# Fitting a minibinder to a Parasutterella glycoside hydrolase

How can a small helical protein cover greasy side chains while also satisfying the tyrosine hydroxyls, backbone groups and charges among them? That was the problem posed by this site on a family 15 glycoside hydrolase from Parasutterella.

The target sequence: MAIEKLYDVWARRNPEWENHFEETLLRLFTDYGVGSSELTSAKGKTFGAGYELYIYAFFIGLYADKKRELTGDTKGFGQPIQYWGNLDSKKFRKAYPKLREYIFTALVAKTEELDLIALEKGEITDRKAVDYLINTMEQYANYGFHAIEEKLKDNPNCFYKNTGFLDMILDYVQTQTKDVSDEDLEDL

The starting binder, 64 residues forming two helices joined by a loop: MSEKLKRKMKLAMKKFEKELEKLIKKYEKRLENPDENDPDAGETQFDVAVKAQARVAKFYFKNA

Modelled complex:
């Protein structure tokens, strides 16, 4: 299937992000970003790996169903996607063998530019199809990164709470679903 | 995107909301009553978010 080939090509890529987030978010919320400042030390244990921050941002964009174009200087984030969620060399992280598949499937469903019929006929290349998927991934994540920065500006201590990031995701989902009742779920 | 597809996506998001609420409550209880023998001991916020996504993956993509 053309989709199965795309997964492998997609997984070899590094999605990009805006360079400034390394100092404003990554160093603040991961082990790599822990500095000597009292505030930085208090926040530096939220994530066990950098890709967790990227995926959190992606979930915010996905569940808000909002994209944001990358602006300014950008660079590839971390390691290629194929290494995200692996158990390798980690004491405090679980393996997530299905995580990459879940992300990929969401990207295929949400990427309007991707014409699977054209891909199967050879009218677009695997590389071009993956470029569309990566662009969708990057823009959902970029919306999320900016949303996290805005939340920090509004409430610098919001992520000291043990559930701080989960609460943020829940707030975004609740905003999108406030017109959907529990009764509507039973129609499925 | 059609209105039917938009509604299906909102229903998947509502399911995710309900699962995430349940998992957050369980996570808070684990923090209040630590148990090293609990197979979920040591779970992070990221682990909880991934569990919520996993529980709705079939629901989300069945309706897409």
């Amino acid at each position: 299937m053309a989709i199965e080939k795309l997964y492998d090509v997609w997984a070899r890529r590094n999605p990009e992000w805006e360079n400034h987030f390394e100092e404003t978010l990554l160093r603040l919320f991961t082990d790599y970003g822990v500095g000597s400042s009292e505030l930085t030390s208090a926040k530096g244990k939220t994530f066990g790996a950098g890709y967790e921050l990227y995926i959190y941002a992606f979930f915010i964009g996905l569940y808000a169903d909002k994209k944001r174009e990358l602006t300014g200087d950008t660079k590839g984030f971390g390691q290629p996607i194929q290494y995200w969620g692996n158990l390798d060399s980690k004491k405090f992280r679980k393996a997530y063998p299905k995580l990459r598949e879940y992300i990929f499937t969401a990207l295929v469903a949400k990427t309007e530019e991707l014409d699977l019929i054209a891909l199967e006929k050879g009218e677009i290349t695997d590389r071009k199809a993956v470029d569309y998927l990566i662009n969708t991934m990057e823009q959902y994540a970029n919306y999320g990164f900016h949303a996290i920065e805005e939340k920090l500006k509004d409430n610098p201590n919001c992520f000291y709470k043990n559930t701080g990031f989960l609460d943020m995701i829940l707030d975004y989902v609740q905003t999108q679903t406030k017109d959907v009742s529990d009764e509507d779920l039973e129609d499925l | 995107m059609s209105e039917k597809l938009k509604r299906k996506m909102k229903l998947a998001m509502k399911k995710f909301e309900k699962e995430l609420e349940k998992l957050i409550k369980k996570y808070e209880k684990r923090l209040e009553n630590p148990d090293e023998n609990d197979p979920d001991a040591g779970e992070t916020q990221f682990d909880v978010a991934v569990k919520a996504q996993a529980r709705v993956a079939k629901f989300y993509f069945k309706n897409a």

Every structure here was predicted, and every verdict on binding was computed from those structures rather than measured. Each round made replacements in the baseline, the best binder so far, and only an improvement was carried forward.

## The first helix and the start of the second

Round one combined p.Leu20Phe, p.Ile24Phe and p.Gln45Asn. Leu20 had touched target Ile169 and Leu170, and Ile24 target Leu166 and Leu170, while Gln45 hydrogen-bonded to the target backbone at Asn162, Gly164, Phe165 and Leu166. This binder was predicted to underperform the baseline by far. Both phenylalanines found contacts, but Asn45 lost the bond to Gly164. A shorter amide or bulkier rings could have been responsible.

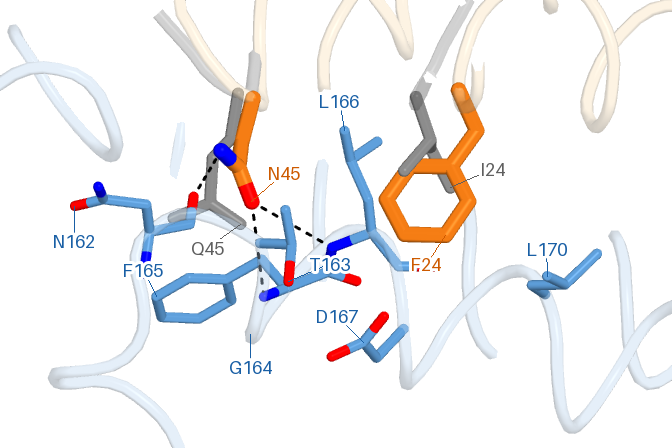
Replacements p.Gln45Asn and p.Ile24Phe near target Asn162, Leu166 and Leu170, with old side chains gray, new ones orange and target residues blue. Dashes in these pictures mark polar contacts in a single prediction; the text counts only contacts that most of the models share.

Round two tried p.Leu11Glu, p.Ile24Val and p.Asp47Glu. Leu11 had rested against target Asp184, Leu185 and Leu188, Ile24 against Leu166 and Leu170, and Asp47 had hydrogen-bonded to target Tyr96. Compared with the baseline, the variant lost predicted affinity. Glu11 kept only Leu185, Val24 only Leu166, and Glu47 had no stable partner, suggesting that thinner coverage was costly.

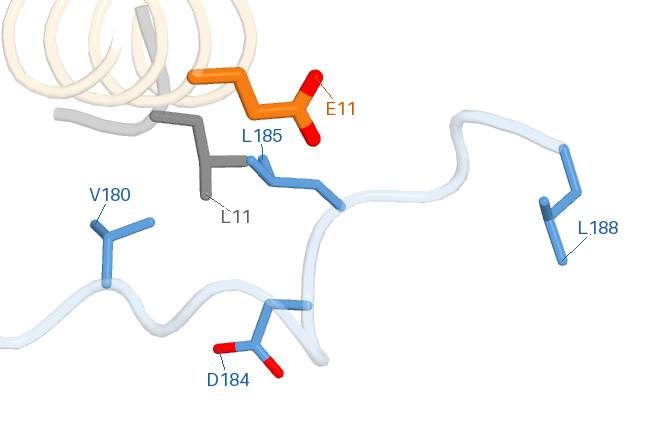
Replacement p.Leu11Glu beside target Asp184, Leu185 and Leu188.

Round three brought p.Phe16Met, p.Glu21Lys and p.Leu31Glu. Phe16 had contacted target Tyr63, Ile169 and Val173, Glu21 target Leu170 and Gln174, and Leu31 target Asn162. Scoring suggested essentially unchanged binding, so the baseline stayed. Met16 retained Tyr63 and Val173, perhaps serving as a flexible hydrophobic substitute. Lys21 gave up the hydrogen bond to Gln174, and Glu31 merely brushed Asn162.

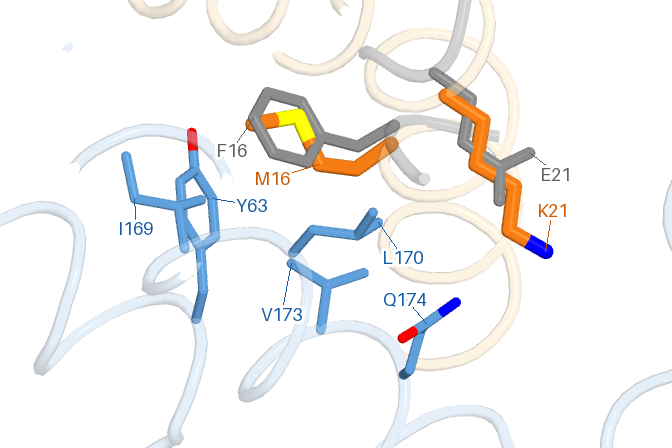
Replacements p.Phe16Met and p.Glu21Lys near target Tyr63, Val173 and Gln174.

Round four introduced p.Phe16Trp, p.Leu20Lys and p.Pro39Trp. Phe16 and Leu20 had shared target Ile169, while Pro39, in the loop, grazed target Lys94. Per the model, binding moved sharply downward. No reliable pose emerged, so contacts could not explain this, though a charge facing hydrophobic residues was one plausible cause.

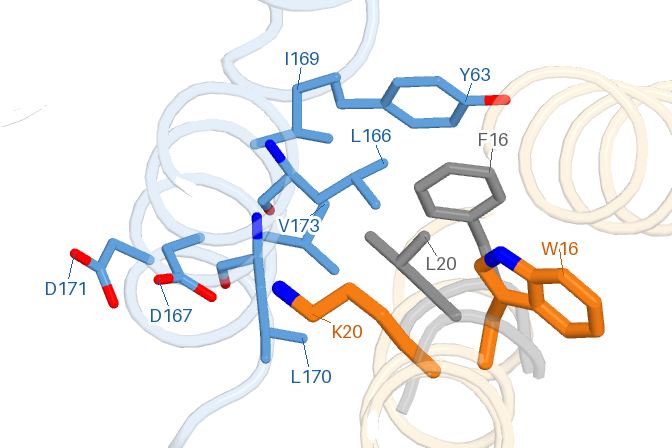
Replacements p.Leu20Lys and p.Phe16Trp, laid onto the earlier design's pose, near target Tyr63, Ile169 and Leu170.

## The second helix and the connecting loop

Round five paired p.Gln53His with p.Phe61Leu. Gln53 had lain against target Phe59 and Tyr102 and hydrogen-bonded to Tyr63, and Phe61 had covered target Thr105 and Ala106. With these replacements, predicted affinity rose greatly, and both entered the baseline. His53 preserved the glutamine's contacts and added a hydrogen bond to the backbone of Tyr102, while Leu61 kept Thr105. A compact polar ring probably suited these aromatic surroundings, although neither replacement was tested alone.

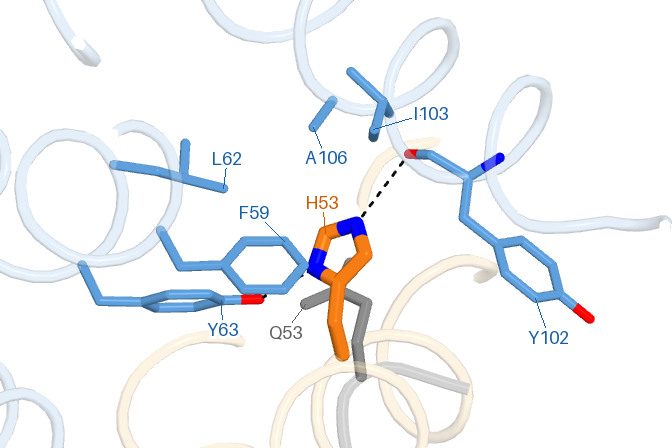
Replacement p.Gln53His among target Phe59, Tyr63 and Tyr102.

Round six tested p.Leu11His, p.Glu43Arg and p.Gln45Met. Leu11 had touched target Asp184 and Leu188, Glu43 had formed a salt bridge with target Lys94, and Gln45 had bonded to the backbone around target Gly164. In the prediction, this binder badly underperformed the baseline. Its placement was too uncertain to interpret, but methionine lacks an amide for those bonds, and arginine might have repelled Lys94.

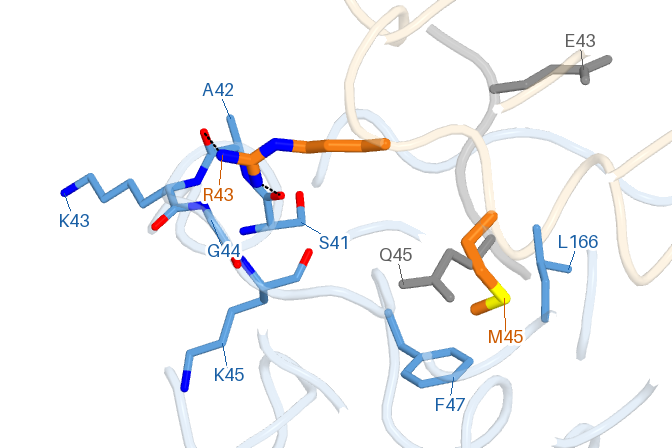
Replacements p.Gln45Met and p.Glu43Arg, drawn with target Lys43, Lys45, Phe47 and Leu166.

## Along the target's C-terminal helix and tail

Round seven made p.Phe16Ile and p.Leu20Val, at positions that together had covered target Tyr63, Ile169, Leu170 and Val173. Against the baseline, the variant showed a large loss of computed affinity. Ile16 made no lasting contact, and Val20 reached only Leu170. These shorter, beta-branched side chains apparently could not span the gap.

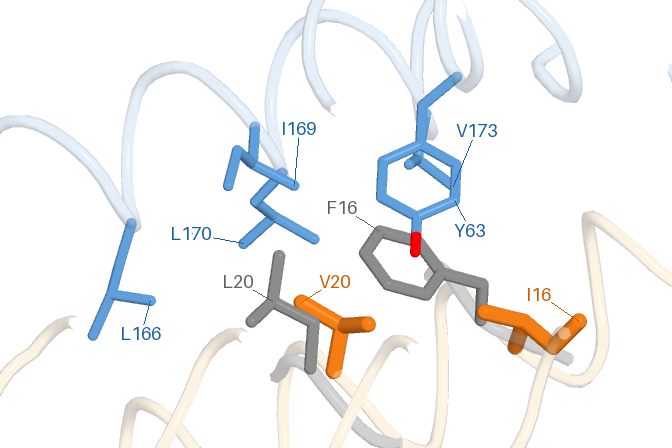
Replacements p.Leu20Val and p.Phe16Ile opposite target Tyr63, Ile169, Leu170 and Val173.

Round eight joined p.Met1Lys and p.Lys10Tyr. Met1 had skimmed target Ala109 and Glu112, while Lys10 touched target Val180 and hydrogen-bonded to the backbone of Gln176. Scoring pointed to poorer binding. Neither new residue held a contact, and binder Lys14 lost its bond to the Val180 backbone, so the grip on the tail may have loosened.

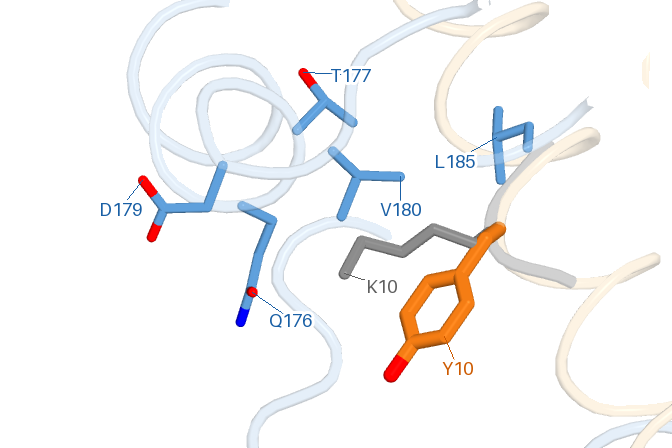
Replacement p.Lys10Tyr near target Gln176, Asp179 and Val180.

Round nine combined p.Leu11Lys, p.Phe59Leu and p.Tyr60Leu. The binder's Leu11 and Phe59 had both met target Leu188, and Tyr60 had engaged target Tyr63, Thr105, Ala106 and Ala109. Modelled binding moved downward from the baseline. Lys11 gained a salt bridge to target Asp187, but Leu59 scarcely reached Leu188 and Leu60 retained only Ala106. Lost aromatic packing may have outweighed the new charge pair.

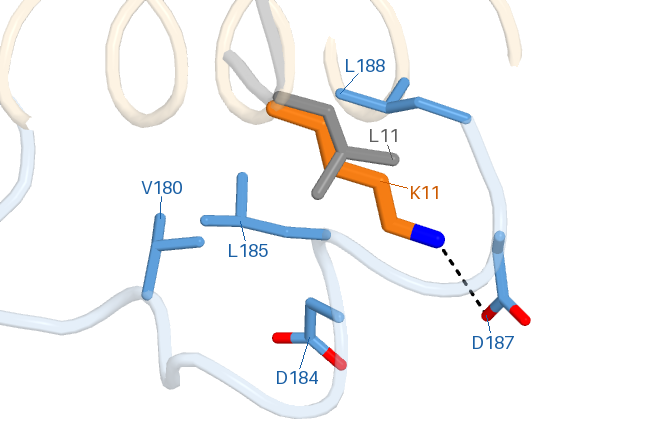
Replacement p.Leu11Lys beside target Asp184, Asp187 and Leu188.

Round ten tried p.Glu17Asp and p.Ala49Gly. Glu17 had contacted target Val173 and Gln174 and hydrogen-bonded to Thr177, and Ala49 had sat against target Phe59. With the binder so modified, expected affinity fell. Asp17 kept those partners and added a bond to Gln174, whereas Gly49 hardly touched Phe59. Glycine's missing methyl and weak helix preference offered a possible explanation.

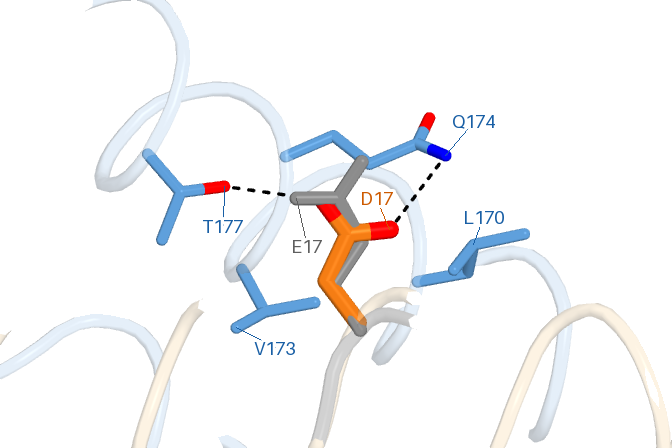
Replacement p.Glu17Asp facing target Val173, Gln174 and Thr177.

## Around target Tyr102 and across the site

Round eleven brought p.Lys8Leu, p.Glu21Lys and p.Ala57Met. Lys8 had lacked a regular partner, Glu21 had met target Leu170 and Gln174, and Ala57 had touched target Tyr102. This binder was predicted to outperform the baseline, and all three replacements were kept. Met57 stretched across target Tyr102, Thr105 and Ala106, Leu8 grazed target Leu188, and Lys21 retained only Leu170. Methionine's broader packing was a plausible contributor, but it was not isolated.

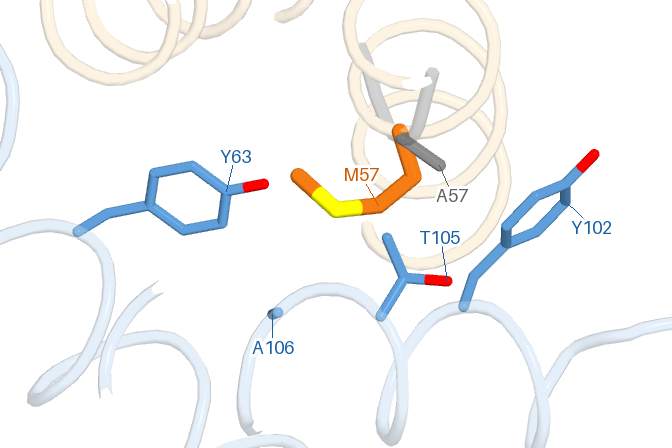
Replacement p.Ala57Met alongside target Tyr102, Thr105 and Ala106.

Round twelve introduced p.His53Tyr and p.Lys58Ile. His53 had bonded to target Tyr63 and the backbone of Tyr102, a residue that binder Lys58 only brushed. Relative to the baseline, the variant lost predicted affinity. Tyr53 added contacts with target Leu62, Leu99 and Ile103 but lost the Tyr63 bond, while Ile58 stayed peripheral. Polar fit may have mattered more than bulk.

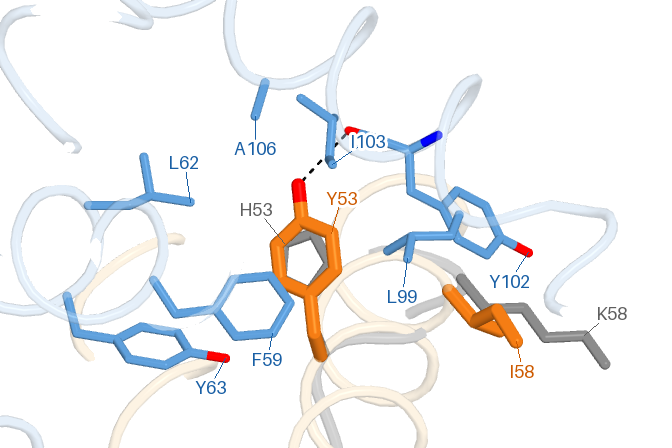
Replacements p.His53Tyr and p.Lys58Ile with target Leu62, Tyr63, Tyr102 and Ile103.

Round thirteen tested p.Glu43Met, p.Met57Arg and p.Phe59Tyr. Glu43 had paired with target Lys94, Met57 had covered target Tyr102, Thr105 and Ala106, and binder Phe59 had touched target Leu188. Scoring indicated weaker binding. Tyr59 kept Leu188, but Met43 could form no salt bridge, and Arg57 traded Thr105 and Ala106 for target Lys98. Either the lost charge pair or the displaced packing could have contributed.

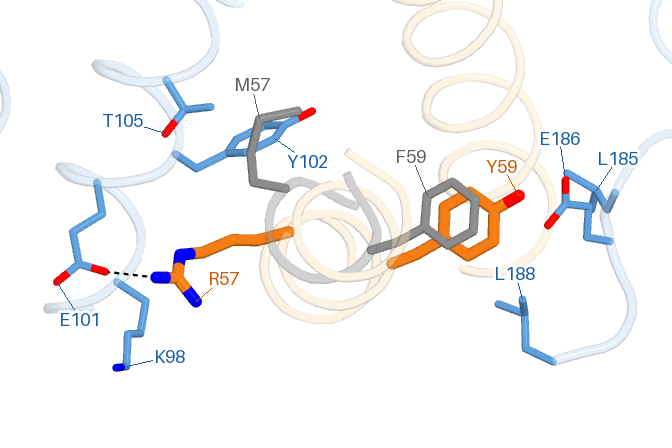
Replacements p.Met57Arg and p.Phe59Tyr with target Lys98, Tyr102 and Leu188.

Round fourteen made p.Lys15Tyr, p.Phe16Val and p.Gln45Leu. Lys15 had skimmed target Leu185, Phe16 had covered target Tyr63, Ile169 and Val173, and Gln45 had bonded to the target backbone. According to the model, binding moved downward. Tyr15 settled on Leu185, Val16 made only glancing contact, and Leu45 lay against target Thr46, Phe47, Phe165 and Leu166 without hydrogen bonds. The new packing seemingly did not repay those losses.

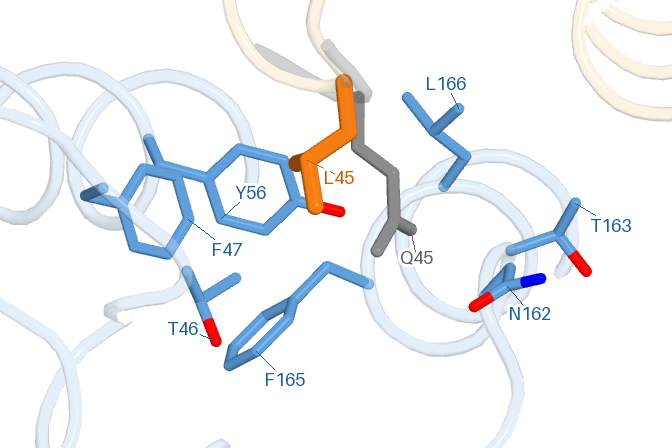
Replacement p.Gln45Leu near target Thr46, Phe47, Phe165 and Leu166.

Round fifteen paired p.Ala54Leu with p.Leu61Thr. Both old residues had touched target Tyr102, and Leu61 also target Thr105. With these replacements, computed affinity fell steeply. Leu54 met target Lys98 instead, Thr61 kept only Thr105, and binder His53 lost its bond to the Tyr102 backbone. Extra bulk at position 54 may have shifted the helix, though threonine could also have weakened it.

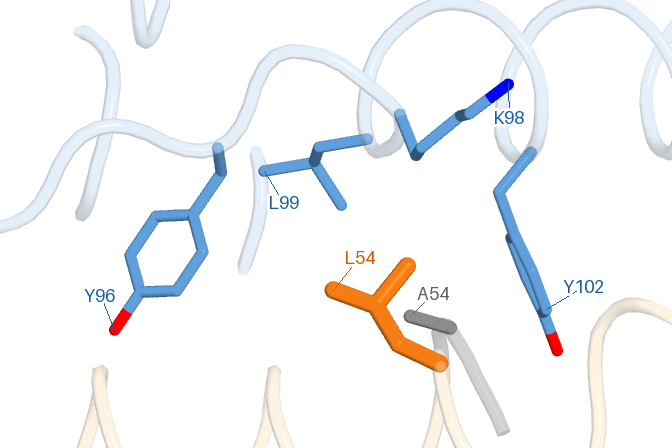
Replacement p.Ala54Leu near target Lys98, Leu99 and Tyr102.

## The whole interface

The best design came from round eleven and was predicted to bind far better than the start. It carried p.Lys8Leu, p.Glu21Lys, p.Gln53His, p.Ala57Met and p.Phe61Leu.

Its sequence: MSEKLKRLMKLAMKKFEKELKKLIKKYEKRLENPDENDPDAGETQFDVAVKAHARVMKFYLKNA

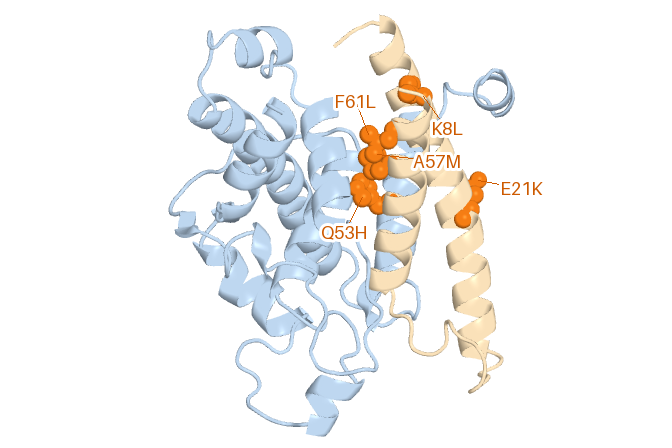
The final complex, with the target pale blue, the binder pale orange and side chains differing from the start as orange spheres.

What did this target want? Because replacements always came in groups, the preferences remained inferences. On the binder's second helix, the predictions favored glutamine at 45 to bond with the target backbone, and histidine at 53 to link target Tyr63 and Tyr102. Around these they favored alanines at 49 and 54, methionine at 57, aromatics at 59 and 60, and leucine at 61. Glutamate at 43 and aspartate at 47 suited target Lys94 and Tyr96.

On the first helix, they favored hydrophobic side chains of suitable reach: leucine at 11 and 20, phenylalanine or possibly methionine at 16, and isoleucine at 24. Lysine at 10 and glutamate at 17 flanked these, while position 21 tolerated either charge.

The predictions argued against polar or charged residues at 11 and 20, beta-branched residues at 16, larger side chains at 53 and 54, and shortening or removing the amide at 45.